A binder for this site has to cover a patch of largely nonpolar helix and loop while accommodating the polar and charged groups around it. The target is a response regulatory domain-containing protein from Bacteroidota, and the binder is a 63-residue minibinder.

Target sequence: MKKLNSVLLVDDDVATNFISKMLIKKAGITDHIETVLNGRQALEYLTNTGKYERSDGVFPKPMLIFLDINMPVMDGWEFAEAFSKLDENQKEKIIIIMLTSSLNPDDKEKASNLPVISGFHTKILTMEALVSIMNTYFPGYLS

Starting binder sequence: NPIYFEDLSEKDKQQITQLYEKVFDEWKEKNGGREPKLKDLLWMRREASKIKEKYKRKAEAQQ

Here is the predicted structure of the unmutated complex.
């Protein structure tokens, strides 16, 4: 059984983050789950700036990001745009799954125009969706 | 104006987290350890949202 280095949950809804964290823990896919409450915190986490700056190292780089669309400060679209402009070594091996309250054609088309977005799913993350995502993007990690 | 979770005191954040864990644990006890379906996860989120709203109103009253 292989484990992801970490998973990052980007959603301003703390209740949703808690539910997702419980499911990810139950799936056993990683030993490290980080939650941030908006796109700016996500960006700072990934770039080791702001409150995520450390003198003695960096926080674990996520292999999988679950990204909500509607958030204060920096929304999911703004984050995806900023992420696309990062250095390739900062973006490398990161799968971003965008979560939405509904699958509307405009959001789906917009996500398809952002190559950094690997997938698009409805909120709430279920165990079935998590297993499907793992099998699609991390084949062989689930036994 | 809006109060975000990160603006709450550390004591309140810890209390919210503990109450969220109780929501999940109570659901598990009532349901015999079966895998939660989408409707169960939605119910848990609604219960957790009630807790969040209580602490948000408390923080707003102290502005």
């Amino acid at each position: 059984m292989k484990k992801l280095n970490s998973v990052l949950l980007v959603d301003d809804d703390v209740a949703t983050n808690f539910i997702s964290k419980m499911l990810i823990k139950k799936a056993g896919i990683t030993d490290h789950i980080e939650t941030v409450l908006n796109g700016r915190q996500a960006l700072e986490y990934l770039t080791n700036t702001g409150k995520y700056e450390r003198s003695d190292g960096v926080f674990p780089k996520p292999m999988l990001i679950f990204l909500d669309i509607n958030m204060p400060v920096m929304d999911g679209w703004e984050f995806a745009e900023a992420f696309s402009k990062l250095d390739e070594n900062q973006k490398e091996k990161i799968i971003i799954i965008m979560l939405t309250s509904s699958l509307n054609p405009d959001d789906k088309e917009k996500a398809s125009n952002l190559p950094v977005i690997s997938g698009f799913h409805t909120k709430i993350l279920t165990m079935e969706a998590l297993v499907s995502i793992m099998n699609t993007y991390f084949p062989g990690y689930l036994s | 104006n809006p109060i975000y979770f990160e603006d709450l005191s550390e004591k309140d954040k810890q209390q919210i987290t503990q109450l969220y864990e109780k929501v999940f644990d109570e659901w598990k006890e009532k349901n015999g350890g079966r895998e939660p379906k989408l409707k169960d996860l939605l119910w848990m989120r609604r219960e957790a949202s009630k807790i969040k709203e209580k602490y948000k109103r408390k923080a707003e009253a102290q502005q």

All structures and effects on binding described here are computed rather than measured. Each round makes a replacement in the binder and compares the variant with the baseline, the best design so far. A replacement carries forward only if it improves predicted binding.

## Round 1: F5L

How does predicted affinity change with F5L?

Result: Predicted affinity falls. Phe5, in a binder loop, rests against the target's Val14, whereas the leucine variant cannot be placed reliably on the target. Leucine is also nonpolar, so the broad aromatic ring may be what is missed. Phe5 stays.

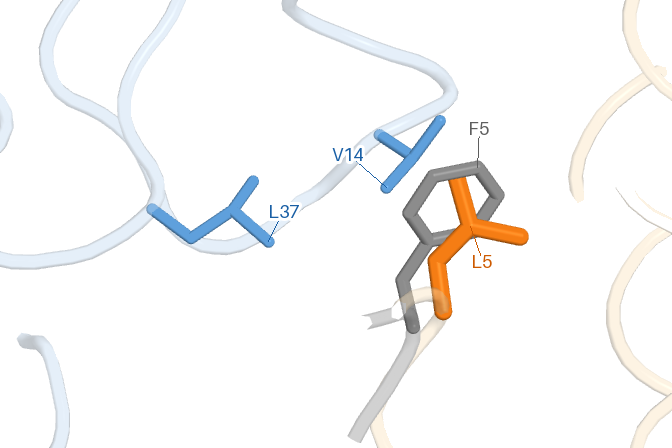
F5L beside target Val14 and Leu37, with the old side chain in gray, the new one in orange and target residues in blue. In every panel, a dashed line is a polar contact in that particular model; some don't hold up in repeat predictions, and the text doesn't count them.

## Round 2: E6G

Does E6G reduce the binder's predicted affinity?

Result: Yes, modelled affinity decreases. The binder's loop residue Glu6 touches target Leu37, hydrogen-bonds to Gln41 and forms a salt bridge with Lys51. The glycine variant has no dependable bound position. Removing the acidic side chain, loosening the loop, or both could be responsible. Glu6 stays.

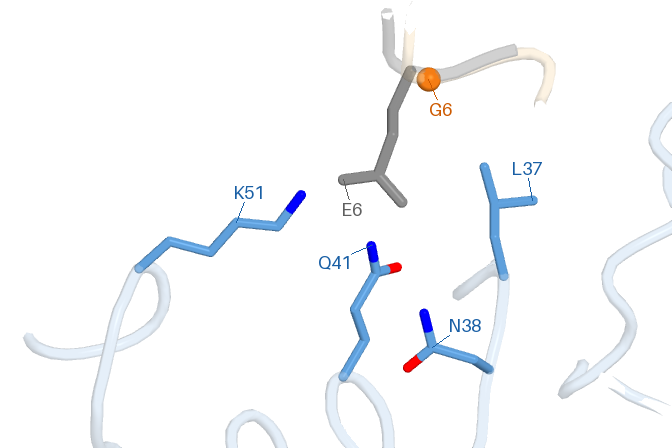
E6G laid onto the baseline's pose, with target Leu37, Asn38, Gln41 and Lys51.

## Round 3: L41N

Should L41N be considered a downgrade from the baseline?

Result: Yes, a large predicted downgrade. Leu41, on the binder's second helix, nestles among target Ile19, Leu23, Ile124 and Thr126. With asparagine, the complex becomes uncertain. Its amide is probably costly to bury in these mostly nonpolar surroundings, and the replacement is dropped.

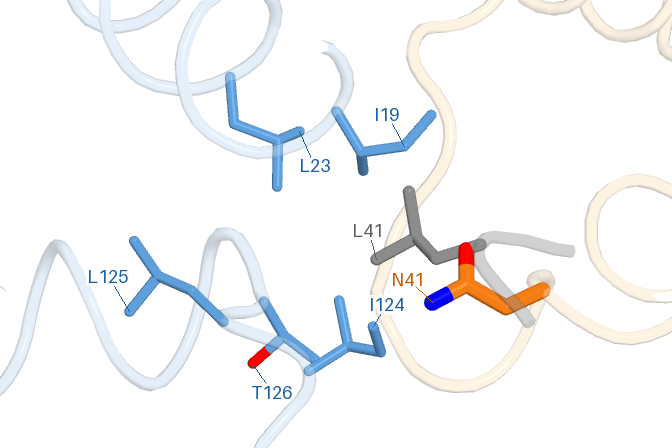
L41N superimposed on the baseline's pose, with target Ile19, Leu23, Ile124, Leu125 and Thr126.

## Round 4: L41S

Is predicted binding stronger or weaker with L41S?

Result: Much weaker in the prediction. Serine is small and polar, so it is unlikely to reproduce leucine's packing against target Ile19, Leu23 and Ile124. No trustworthy arrangement emerges to show its contacts, and Leu41 remains.

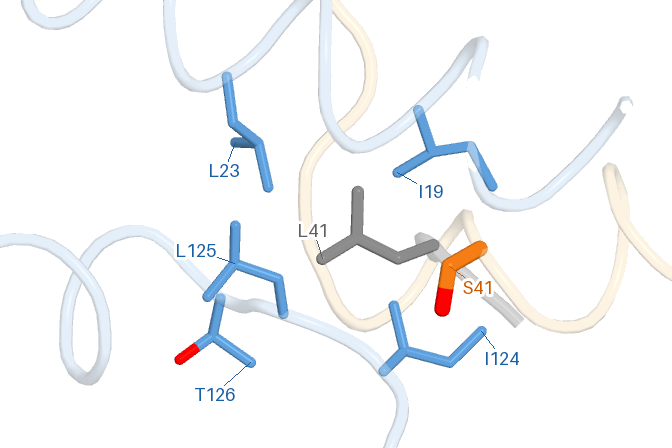
L41S among target Ile19, Leu23, Ile124, Leu125 and Thr126.

## Round 5: L41W

Does L41W improve predicted recognition of the target?

Result: No, predicted recognition worsens, though less than with asparagine or serine. This variant's placement is also unclear. Tryptophan offers plenty of nonpolar surface, but its rigid rings may fit poorly in the space leucine fills. The baseline stands.

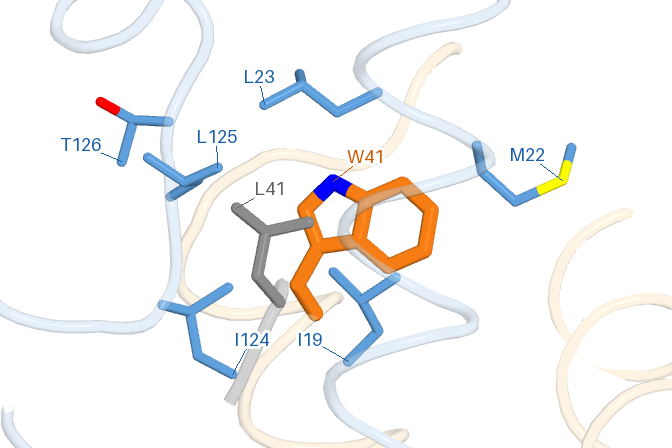
L41W with target Ile19, Met22, Leu23, Ile124, Leu125 and Thr126.

## Round 6: E21V

What happens to binding if we go with E21V?

Result: Predicted binding is roughly unchanged. Glu21, on the binder's first helix, lies against target Phe18, and valine does the same. Either can offer hydrocarbon surface to the ring, which suggests that the charge matters little here. Glu21 is retained.

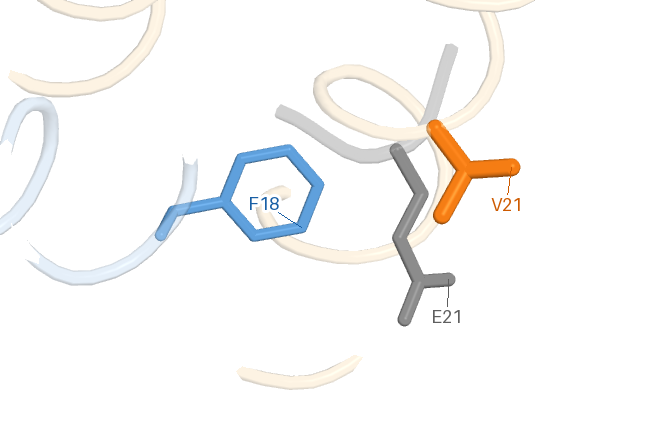
E21V next to target Phe18.

## Round 7: L38Y

What change in predicted affinity follows from L38Y?

Result: Predicted affinity holds steady. Leu38, on the binder's second helix, meets target Thr126, and tyrosine keeps that contact. The larger ring seems to fit without adding anything useful, so the starting design is still the baseline.

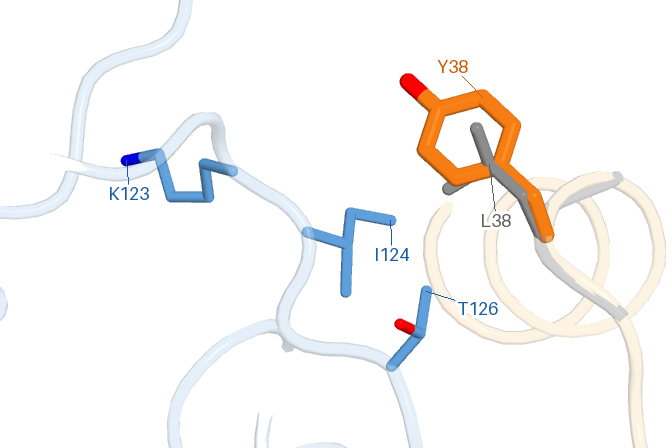
L38Y near target Lys123, Ile124 and Thr126.

## Round 8: A48M

Does A48M reduce the binder's predicted affinity?

Result: No, modelled affinity increases greatly. Ala48, on the binder's second helix, reaches only target Ala15. Methionine keeps that contact and extends to target Phe18 and Ile19, so its long, flexible side chain probably fills nonpolar space that alanine leaves empty.

Elsewhere, binder Leu41 and Met44 lose contact with target Ile19, binder Glu6 loses its salt bridge to target Lys51, and binder Arg45 comes near the like charge of target Lys123. The new packing apparently outweighs any cost of these shifts. A48M enters the baseline.

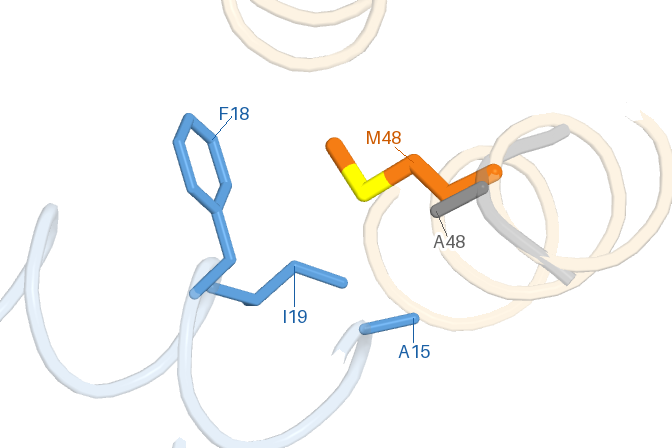
A48M with target Ala15, Phe18 and Ile19.

## Round 9: L41A

Is the L41A variant a downgrade from the baseline?

Result: Yes, it is predicted to be a severe one. Binder Leu41 now sits against target Leu23, Ile124 and Thr126, and the alanine variant finds no reliable fit. A methyl group is nonpolar but presumably too short to span this space. Together with the earlier replacements, this suggests that both size and nonpolar character matter. Leu41 stays.

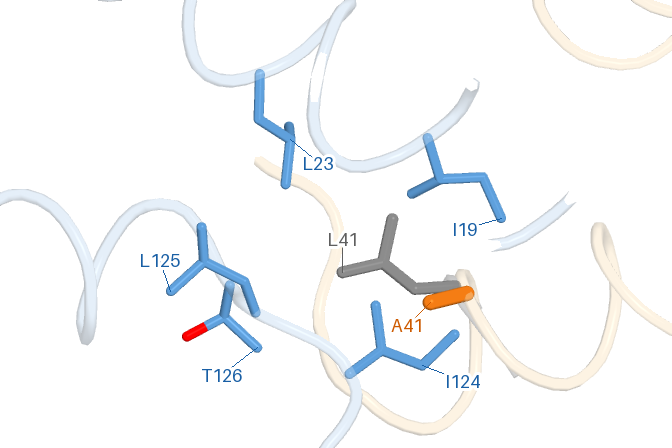
L41A laid onto the baseline's pose, with target Ile19, Leu23, Ile124, Leu125 and Thr126.

## Round 10: E6D

Which word fits predicted binding with E6D, stronger or weaker?

Result: Neither, as the predictions are about equal. Binder Glu6 contacts target Leu37 and hydrogen-bonds to Gln41, while the shorter aspartate only grazes those residues and target Lys51. These contacts therefore look dispensable in this baseline, and glycine's earlier penalty may reflect lost charge or added flexibility. Glu6 remains.

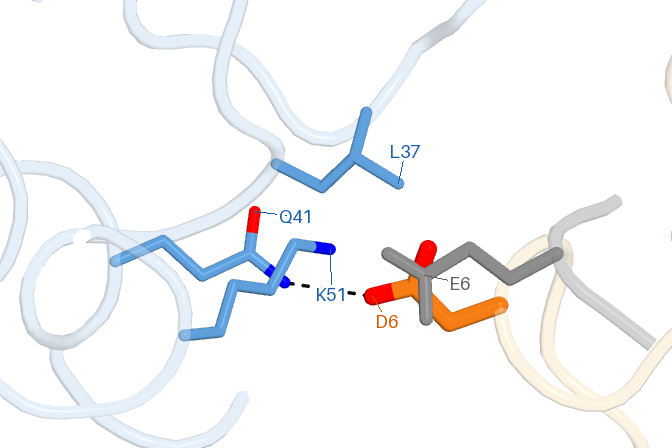
E6D beside target Leu37, Gln41 and Lys51.

## Round 11: L38Y

With Met48 in the binder, does L38Y improve recognition of the target?

Result: No, predicted recognition is essentially unaffected. Binder Leu38 here touches target Ile124 and Thr126. Tyrosine keeps the threonine contact and exchanges the other for a hydrogen bond to the backbone of target Lys123. The trade appears even and is not carried forward.

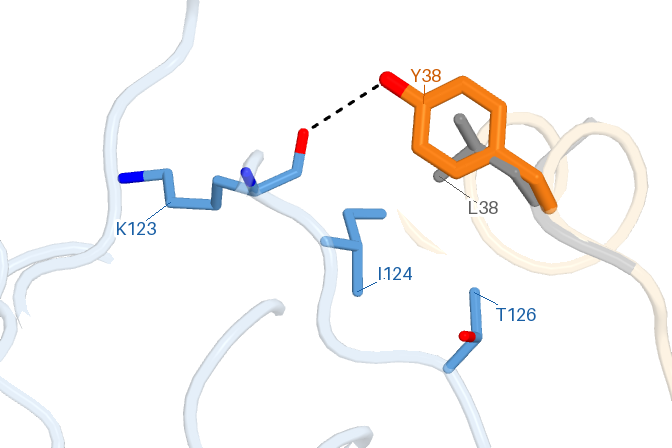
L38Y with target Lys123, Ile124 and Thr126.

## Round 12: F5A

What happens to binding with F5A?

Result: Predicted binding gets weaker. The binder's Phe5 ring covers target Val14, but alanine makes no lasting contact with the target. As with leucine, the likely problem is the loss of a broad packing surface in this loop. Phe5 is retained.

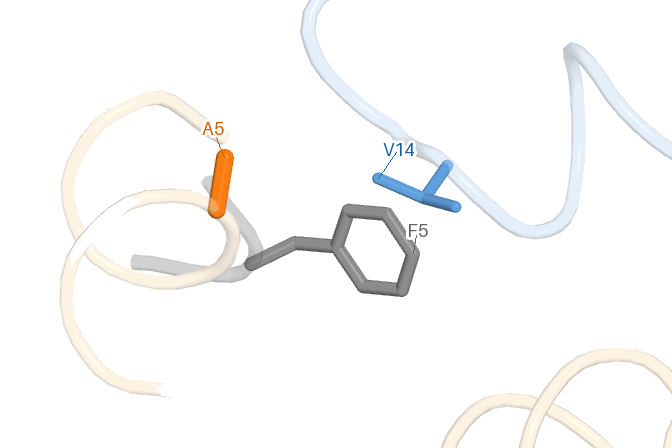
F5A next to target Val14.

## Round 13: S49N

How does predicted affinity respond to S49N?

Result: Predicted affinity rises. Ser49, on the binder's second helix, just brushes target Ala15, and asparagine has only glancing contact with target Asp13 and Ala15. A polar amide is reasonable at the edge of an interface, but such faint contacts do not explain the gain. S49N joins A48M in the baseline.

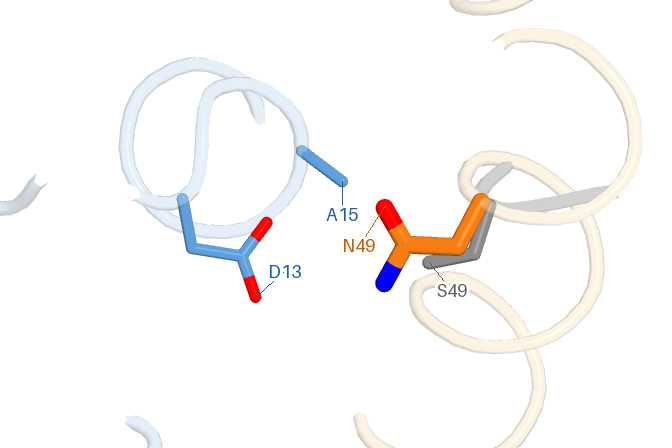
S49N near target Asp13 and Ala15.

## Round 14: L38M

Does L38M lower the binder's predicted affinity?

Result: No, computed affinity seems steady. In this baseline, binder Leu38 leans on target Thr126, whereas methionine lies against target Lys123 and Ile124. The position again appears able to change partners at little cost or benefit. Leu38 stays.

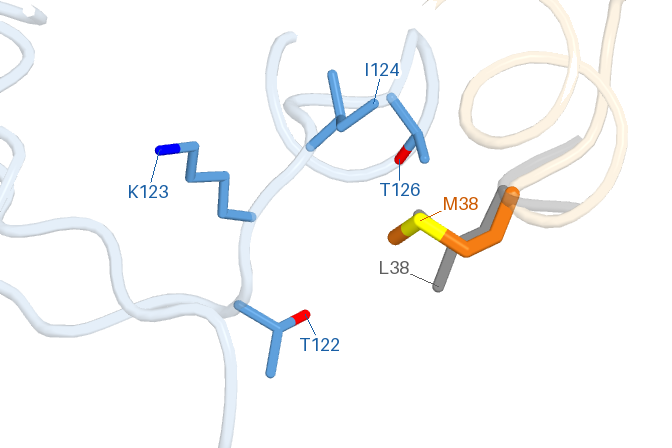
L38M with target Thr122, Lys123, Ile124 and Thr126.

## Round 15: R45L

Should R45L count as a downgrade from the baseline?

Result: Yes, a predicted downgrade. Arg45, on the binder's second helix, presses against target Ile124 and lies close to the positive charge of target Lys123. Leucine removes that pairing of like charges, keeps the Ile124 contact and adds target Ala15 and Ile19. Binder Lys52 also gains a salt bridge to target Asp13. These changes look favorable, so the contacts leave the loss unexplained. Arg45 remains.

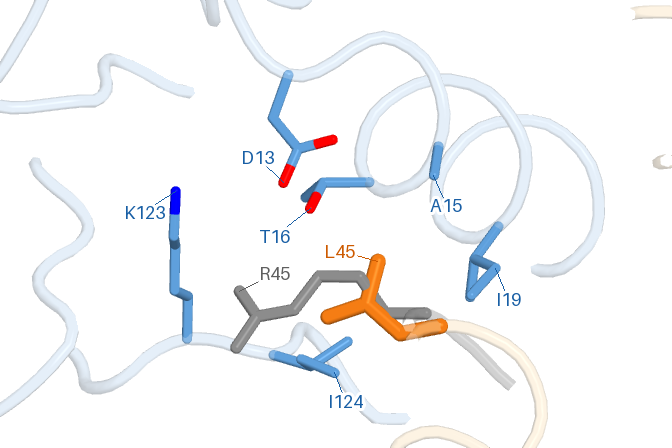
R45L among target Asp13, Ala15, Thr16, Ile19, Lys123 and Ile124.

## Round 16: F24L

Is the F24L variant's predicted binding stronger or weaker?

Result: Neither, it is computed to be about equal. Phe24, on the binder's first helix, contacts target Met22, as does leucine, although binder Leu41 loses touch with target Leu23. A smaller nonpolar side chain seems sufficient here. With no gain, the baseline keeps Phe24.

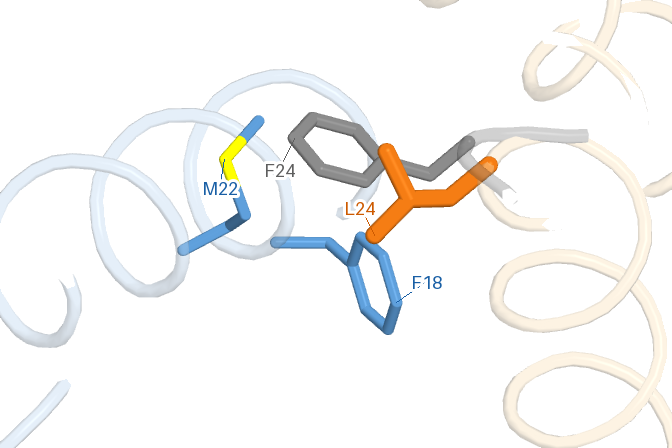
F24L beside target Phe18 and Met22.

## Round 17: F5Y

Does F5Y give better recognition of the target?

Result: Yes, predicted recognition improves. Tyrosine in the binder's loop rests on target Val14 just as phenylalanine does, consistent with a preference for an aromatic ring. The contacts do not reveal why the added hydroxyl helps. F5Y is carried forward.

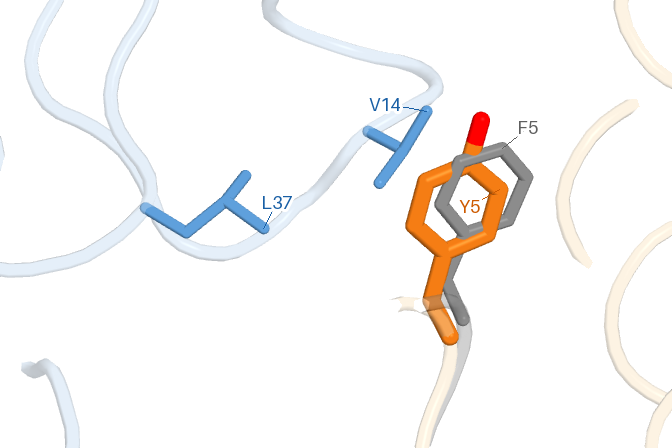
F5Y with target Val14 and Leu37.

## What this target wants

The best design overall is F5Y+A48M+S49N, which is predicted to bind far better than the starting design and has a confidently modelled interface.

Final binder sequence: NPIYYEDLSEKDKQQITQLYEKVFDEWKEKNGGREPKLKDLLWMRREMNKIKEKYKRKAEAQQ

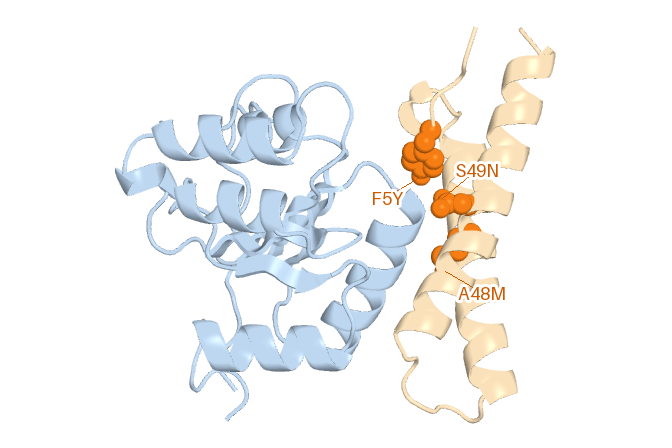
The whole final complex, with the target in pale blue, the binder in pale orange and the side chains of F5Y+A48M+S49N as orange spheres.

The predictions favor well-fitted nonpolar side chains on the binder's second helix. Leu41, against target Ile124 and Thr126, outperforms every replacement tried, and Met48 supplies the largest gain, reaching across target Ala15, Phe18 and Ile19. They also favor an aromatic ring at binder position 5, preferably tyrosine, over target Val14. Asparagine is preferred to serine at binder position 49, and arginine to leucine at 45, for reasons the contacts do not settle.

Other binder positions look more tolerant: 6 accepts either acidic residue, 21 accepts valine, 24 accepts leucine, and 38 accepts tyrosine or methionine. Binder Tyr20 covers target Val14, Ala15 and Phe18, and binder Glu35 forms a salt bridge with target Lys26, but their importance is untested.

The predictions argue against small, polar or very bulky side chains at binder position 41, glycine at 6, leucine at 45, and losing the aromatic ring at 5.